# A nanobody against a YopX domain: strands, loops and side chains

An exposed β-strand poses a double chemical problem for a binder: its oily side chains need covering, while its polar backbone needs partners to replace the water pushed aside. The target here, a YopX domain-containing protein from Thalassavirus, presents such a surface, bordered by loops with aromatic and charged residues.

Target sequence: MKNFECVITSTQPDKYGNVITKEALEKFVGQSKHVYNSFDFSKPPVGMVQHTEIKGDMLIGRGTICDEFLEINDAFFVAPSFLIIKEGEENGHSVYEELEVMDYGLVLDHSDECATPIKEIK

Starting nanobody: QVQLQESGGGLVQPGGSLRLSCAASGSISGILLMGWYRQPPGKQREWVATITMQGKLLYADSVKGRFAISRDNAKNTVYLQMNDLKPEDTAVYYCNARLPYPRSWGQGTQVTVSS

Here is the predicted structure of the unmutated complex.
Amino acid sequence: MKNFECVITSTQPDKYGNVITKEALEKFVGQSKHVYNSFDFSKPPVGMVQHTEIKGDMLIGRGTICDEFLEINDAFFVAPSFLIIKEGEENGHSVYEELEVMDYGLVLDHSDECATPIKEIK
Amino acid sequence: QVQLQESGGGLVQPGGSLRLSCAASGSISGILLMGWYRQPPGKQREWVATITMQGKLLYADSVKGRFAISRDNAKNTVYLQMNDLKPEDTAVYYCNARLPYPRSWGQGTQVTVSS
């Protein structure tokens, strides 16, 4: 297990135009959740997001991940799985106003273009 | 593409029960969550209950202890057992499947609780 950091997601529109509000994003702060490879819950988790904080419009995650996923630069992202409790609509797109964080997935393709690949940290 | 078909709505007296069903078909292997939302008359759609792929059950506070969500994996069907129904439970109930993208919704089924 090695330490990683990344931008998990943001309040910017994703590639489908959907938006997480700042208030909804705050639900991610202070929660620790497992990371599952490709959201495959039939397999053991491959890591954990242990610390979260918001910087500007971005949710920064830090935690531990199996070493093999840090051996290929710029390959893997951490994406959230969340329950949408309350939402509105703007210009035909969803605005997520209240969320419940479920788990994270380790993925090769992230719908939020502000997300960054996992990178090793000390 | 996931198609969702709700059934089981109707008119019921306060204190009565109904069981809603939601059958999923199509490309169902990517579904992360299934659940129920409702839209009361003149109000925004609100979350009711969810079942995760791991079998975790989650409920809105307003329905805890009265509603029970369940899943039959062999039939790809999610159920909402609604007991002790109250007039404020009157709404169109929508089944929802959460995928990475897009979410899928059923057409809705009306539940009316009236004396």

Nothing here is measured: the structures are models, and each effect on binding is a prediction drawn from the modelled interface. A script picks the mutations, applying each trial to the best nanobody so far, the working design. Numbering runs sequentially along each chain, not by an antibody scheme.

## The central strand and the loops around it

Q: The nanobody's CDR2 residues Thr50 and Leu58 rest on the target's Leu83 and Met102, respectively. What comes of Thr50 to Val with Leu58 to Phe?

A: The variant ranks far worse, with no reliable binding pose. Losing a hydroxyl or adding a bulky ring could be responsible.

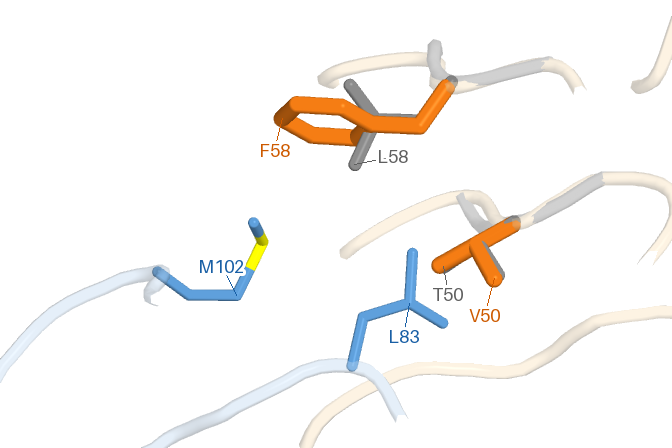
Thr50 to Val and Leu58 to Phe by the target's Leu83 and Met102, with old side chains gray, new ones orange and target residues blue. Only one of the repeated predictions is pictured each time, with dashes for its possible hydrogen bonds; only those that persist from model to model count as bonds in the text.

Q: In CDR3, Tyr101 touches the target's Tyr16, while Arg103 lies against its Ile84, pairs with Glu87 and hydrogen-bonds to Ser94. How do Tyr101 to His and Arg103 to Lys fare?

A: The ranking holds level, so neither is kept. Both replacements preserve those contacts, as suits a ring for a ring and a cation for a cation, though the nanobody's Arg98 loses its hydrogen bond to the target's Phe82 backbone.

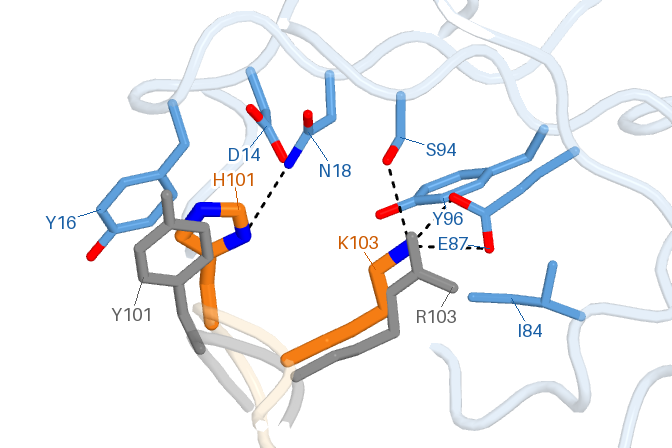
Tyr101 to His and Arg103 to Lys, with target residues including Tyr16, Ile84, Glu87 and Ser94.

Q: Leu33 in CDR1 contacts the target's Leu83. What about Leu33 to Met?

A: This is predicted to boost binding and joins the working design. Methionine keeps Leu83 and also reaches the target's Phe82 and Met102, probably because its longer, flexible chain follows the oily surface more closely.

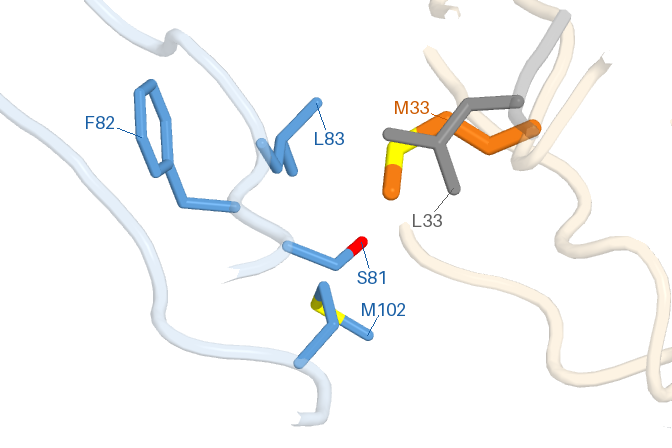
Leu33 to Met beside the target's Phe82, Leu83 and Met102.

Q: Tyr101 leans on the target's Tyr16. What does Tyr101 to Phe do?

A: Predicted binding hardly moves, and tyrosine stays. The ring still meets Tyr16 and adds the target's Ser111, so the hydroxyl seems dispensable here.

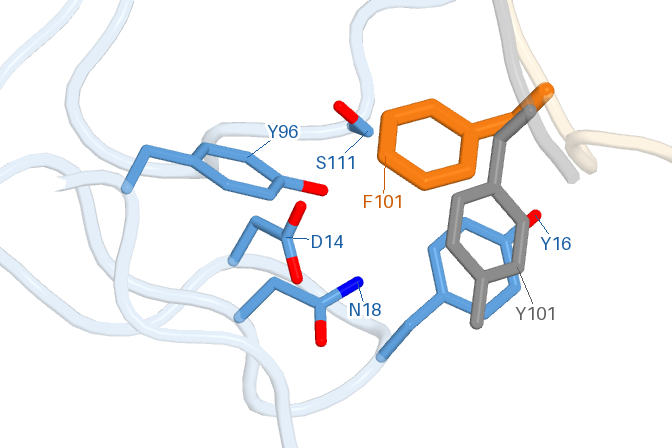
Tyr101 to Phe near the target's Tyr16 and Ser111.

Q: Thr50 sits against the target's Leu83. How does Thr50 to Asp compare?

A: It ranks far worse, and the model cannot place the nanobody with confidence. Burying a charge against leucine is likely costly, though the earlier valine variant hints that this spot may need threonine's particular shape and hydroxyl.

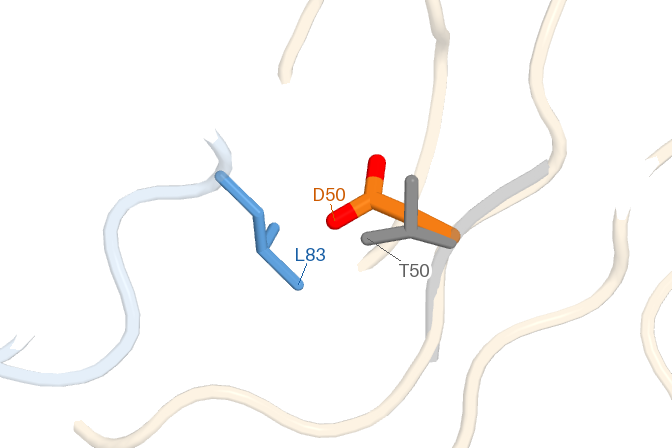
Thr50 to Asp next to the target's Leu83.

Q: Leu32 in CDR1 touches the target's Phe39, and Thr50 its Leu83. What follows from Leu32 to Phe with Thr50 to Val?

A: Predicted binding diminishes sharply, leaving no dependable pose. Valine at 50 is shared with the first trial, making it a suspect, but it is never tested alone.

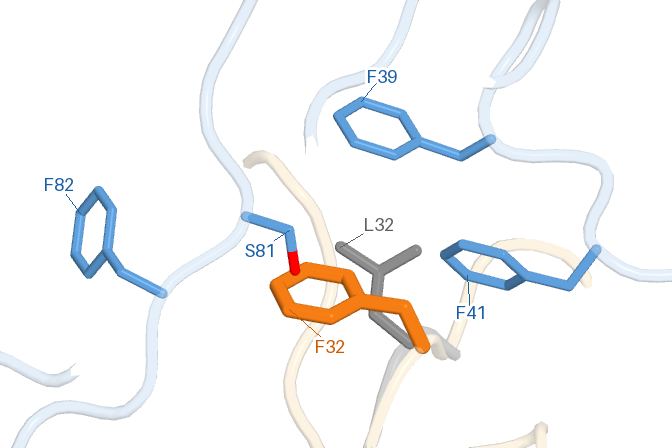
Leu32 to Phe among the target's Phe39, Phe41, Ser81 and Phe82.

## CDR3 and the aromatic flanks

Q: Pro102 in CDR3 has no lasting contact with the target. What happens with Pro102 to Thr?

A: The design ranks far better, and the mutation is carried forward. Threonine makes no steady contact either, but others appear: the nanobody's Leu32 meets the target's Phe41, framework Arg45 pairs with Glu87, and Tyr101 hydrogen-bonds to the Asp109 backbone. Removing proline's rigid ring may let the loop settle more favorably.

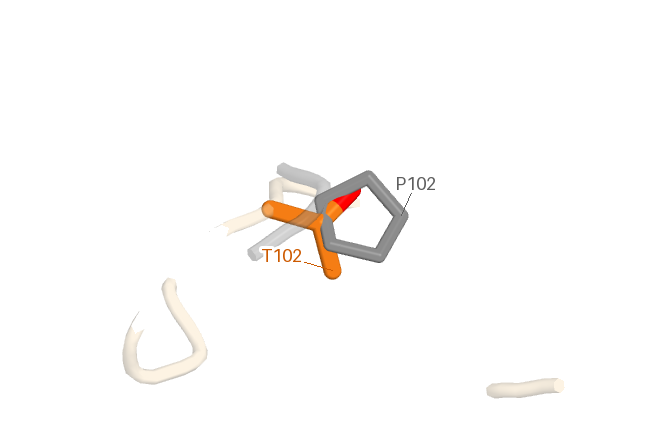
Pro102 to Thr, with no target residue near enough to draw.

Q: Arg98 in CDR3 hydrogen-bonds to the target's Phe82 backbone and lies along Phe82 and Ile84. What is the effect of Arg98 to Gln?

A: The two rank about equally, so arginine remains. Glutamine keeps the hydrogen bond, although the packing goes, as does the nanobody's Arg45 salt bridge. Donating that bond may matter more than carrying a charge.

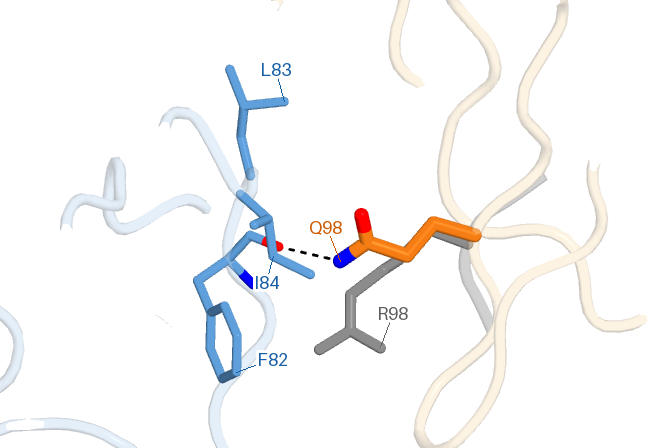
Arg98 to Gln by the target's Phe82, Leu83 and Ile84.

Q: Gln54 in CDR2 touches the target's Phe41 and hydrogen-bonds to its Asp103. Where does Gln54 to Arg lead?

A: Predicted binding is essentially unchanged, and the mutation is dropped. Arginine keeps Phe41, forms a salt bridge with Asp103, and both packs against and hydrogen-bonds to the target's Tyr36. These additions do not explain the flat result.

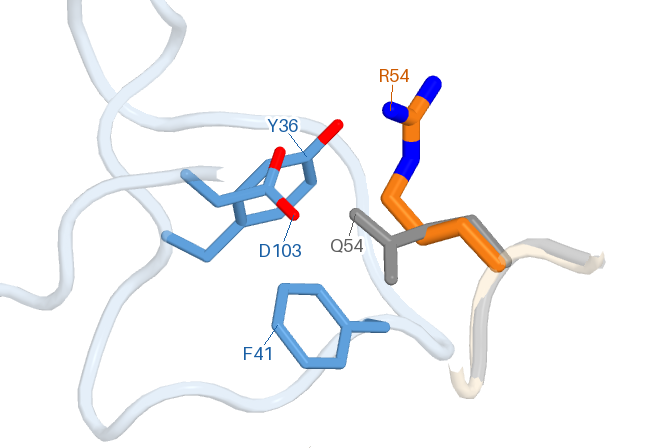
Gln54 to Arg with the target's Tyr36, Phe41 and Asp103.

Q: Thr50 contacts the target's Leu83, while Tyr101 now meets its Tyr16, His110, Ser111 and Asp109 backbone. How about Thr50 to Trp with Tyr101 to Asn?

A: This pair ranks far worse and yields no trustworthy pose. Tryptophan may not fit where threonine does, and asparagine gives up a ring, but the effects cannot be separated.

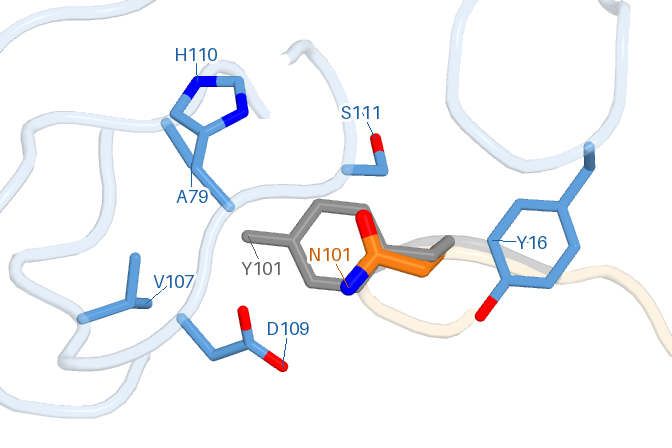
Tyr101 to Asn near the target's Tyr16, Asp109, His110 and Ser111.

Q: Gln54 engages the target's Phe41 and Asp103, and Tyr101 its Tyr16 and the Asp109 to Ser111 loop. What do Gln54 to Pro and Tyr101 to Phe bring?

A: Together they rank better and enter the working design. Proline keeps Phe41, while phenylalanine leaves Tyr16 and packs against the target's Ala79, Asp109, His110 and Ser111. Both shed their hydrogen bonds, so a stiffer CDR2 or a better-seated ring may compensate. Phe101 alone was neutral, but in an earlier design, so the credit is uncertain.

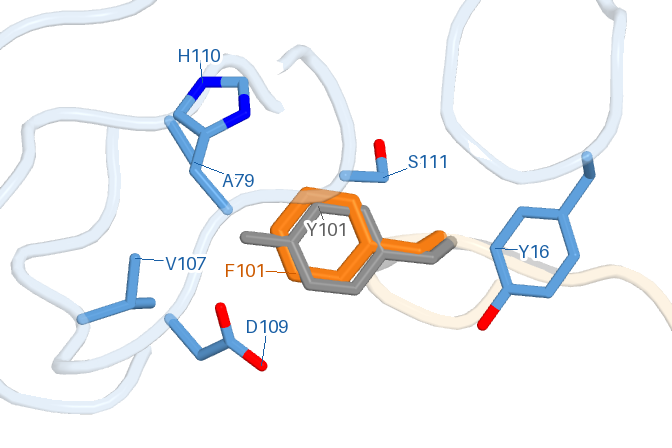
Tyr101 to Phe with the target's Tyr16, Ala79, Asp109, His110 and Ser111.

## The strand backbone and the rim

Q: Met53 in CDR2 rests on the target's Phe41, and Arg98 packs against Phe82 and bonds to its backbone. What results from Met53 to Thr with Arg98 to Leu?

A: A large drop in binding is predicted, with no convincing pose. Leucine's side chain cannot donate a hydrogen bond, and threonine offers less oily surface; either could contribute.

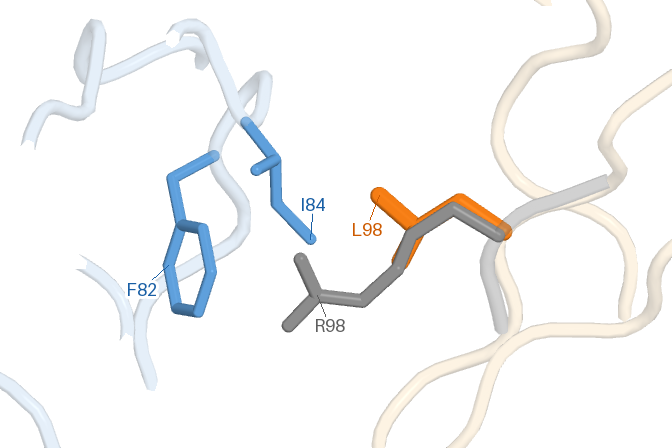
Arg98 to Leu beside the target's Phe82 and Ile84.

Q: Arg103 contacts the target's Ile84, Glu87 and Ser94. What does Arg103 to Thr change?

A: The ranking barely shifts, and arginine is retained. Threonine only grazes Ile84, the nanobody's Arg98 picks up that residue, and Arg45 also loses Glu87. These salt bridges apparently add little, perhaps because water competes for them.

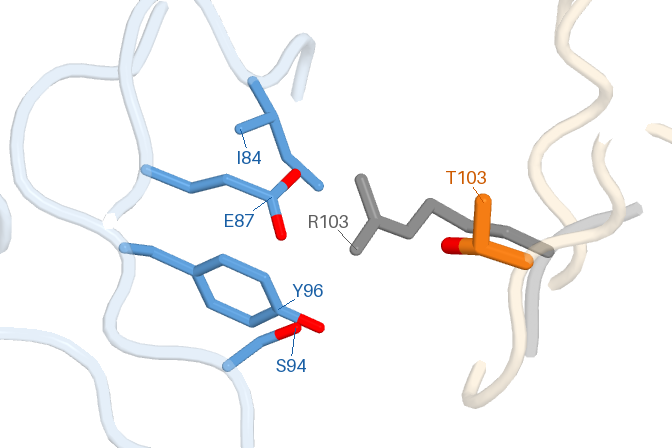
Arg103 to Thr near the target's Ile84, Glu87, Ser94 and Tyr96.

Q: Arg98 lies on the target's Phe82 and bonds to its backbone. How does Arg98 to Pro fare?

A: It ranks far worse, and no firm pose emerges. Proline cannot supply the hydrogen bond and may also distort the base of CDR3.

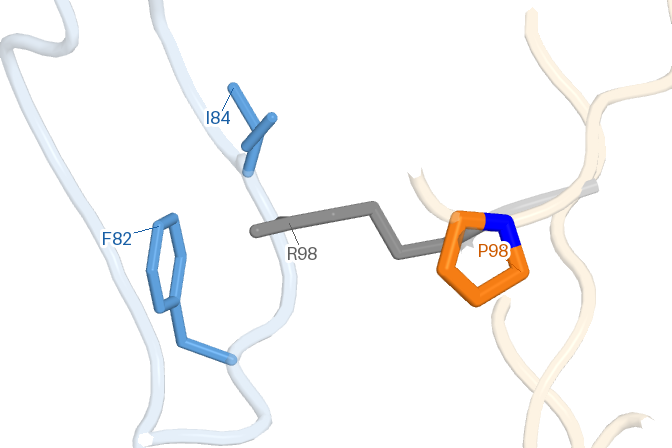
Arg98 to Pro by the target's Phe82 and Ile84.

Q: Pro54 sits against the target's Phe41. What about Pro54 to Phe?

A: This is predicted to diminish binding, so proline stays. The ring reaches both Tyr36 and Phe41 on the target, but the nanobody's Leu32 loses Ser81 and its Thr52 loses Met102. Since long arginine was tolerated earlier, the cause may be ring shape or lost loop stiffness rather than size.

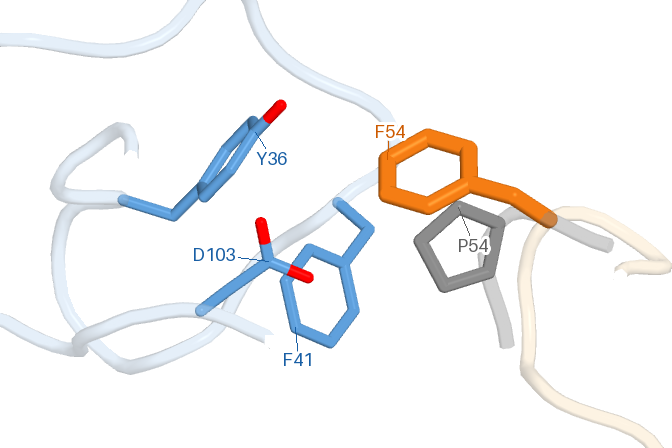
Pro54 to Phe with the target's Tyr36, Phe41 and Asp103.

Q: Lys56 in CDR2 makes no consistent target contact. What comes of Lys56 to Arg?

A: It ranks about the same and is not adopted. Arginine lands near the target's similarly charged Lys33, with no evident benefit or penalty.

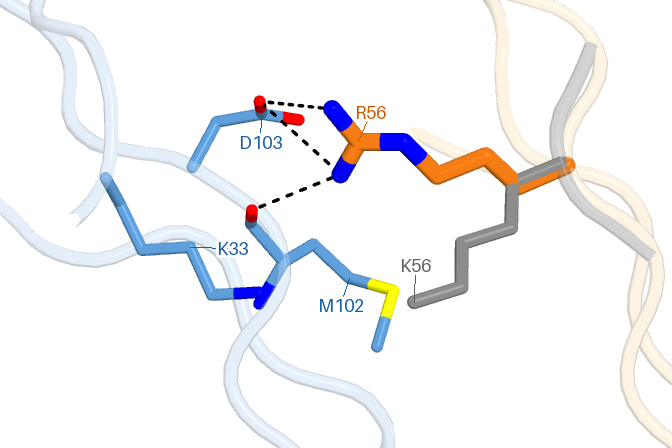
Lys56 to Arg near the target's Lys33, Met102 and Asp103.

Q: Met33 covers the target's Phe82 and Leu83, and Arg98 holds Phe82 and its backbone. How do Met33 to Phe and Arg98 to Glu compare?

A: They rank far worse. Phenylalanine touches Leu83 and the target's Met102 but misses Phe82, and glutamate, which cannot donate the hydrogen bond, has no stable contact. The nanobody's Leu32, Thr52 and Pro54 lose contacts too, suggesting a wider shift that either mutation could cause.

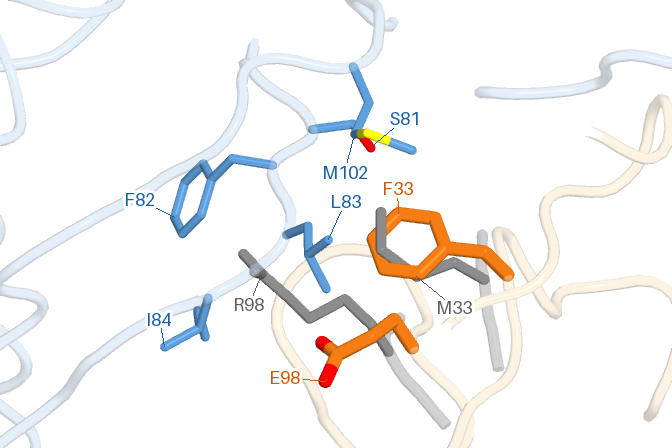
Met33 to Phe and Arg98 to Glu around the target's Phe82, Leu83, Ile84 and Met102.

Q: Arg98 grips the target's Phe82, and Pro100 in CDR3 touches its Phe39. What happens with Arg98 to Lys and Pro100 to Val?

A: The pair is predicted to boost binding, and both are kept. Lysine preserves the Phe82 packing and backbone bond and adds the target's Ile84. Valine keeps Phe39, though the nanobody's Leu32 loses Phe41. Closer packing or a freer loop could explain the gain.

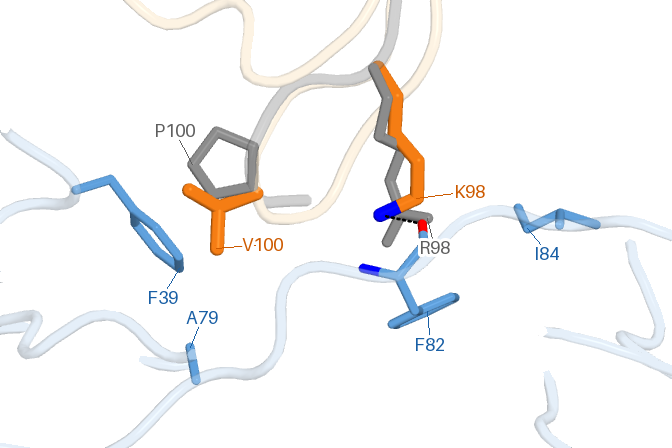
Arg98 to Lys and Pro100 to Val with the target's Phe39, Ala79, Phe82 and Ile84.

## What this target wants

That variant is the best overall, ranking far better than the start with a confidently predicted interface. It carries Leu33 to Met, Gln54 to Pro, Arg98 to Lys, Pro100 to Val, Tyr101 to Phe and Pro102 to Thr.

Final nanobody: QVQLQESGGGLVQPGGSLRLSCAASGSISGILMMGWYRQPPGKQREWVATITMPGKLLYADSVKGRFAISRDNAKNTVYLQMNDLKPEDTAVYYCNAKLVFTRSWGQGTQVTVSS

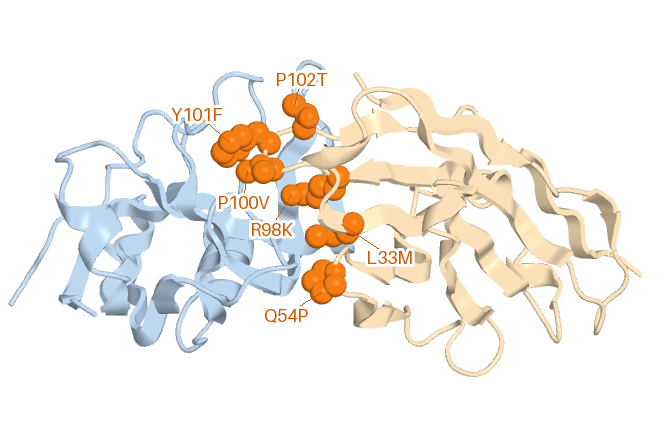
The final complex, with the target pale blue, the nanobody pale orange and mutated side chains as orange spheres.

The predictions favor covering the target's strand from Phe82 to Ile85 while satisfying its backbone. On the nanobody, that means flexible methionine at 33, threonine at 50 and a long hydrogen-bond donor such as lysine at 98. Framework Trp47 and Tyr37, never varied, add packing and a bond to the target's Ile84 backbone.

On the flanks, the favored design sets nonpolar residues at 32, 53, 54 and 100 against the target's Phe39 and Phe41, and a ring at 101 against its His110 loop. Threonine is strongly preferred to proline at 102, while salt bridges from 54 or 103 bring little predicted gain.

The predictions discourage phenylalanine at 54, replacing Thr50, and side chains at 98 that cannot donate a hydrogen bond, although at the latter two positions only Asp50 and Pro98 show that penalty on their own.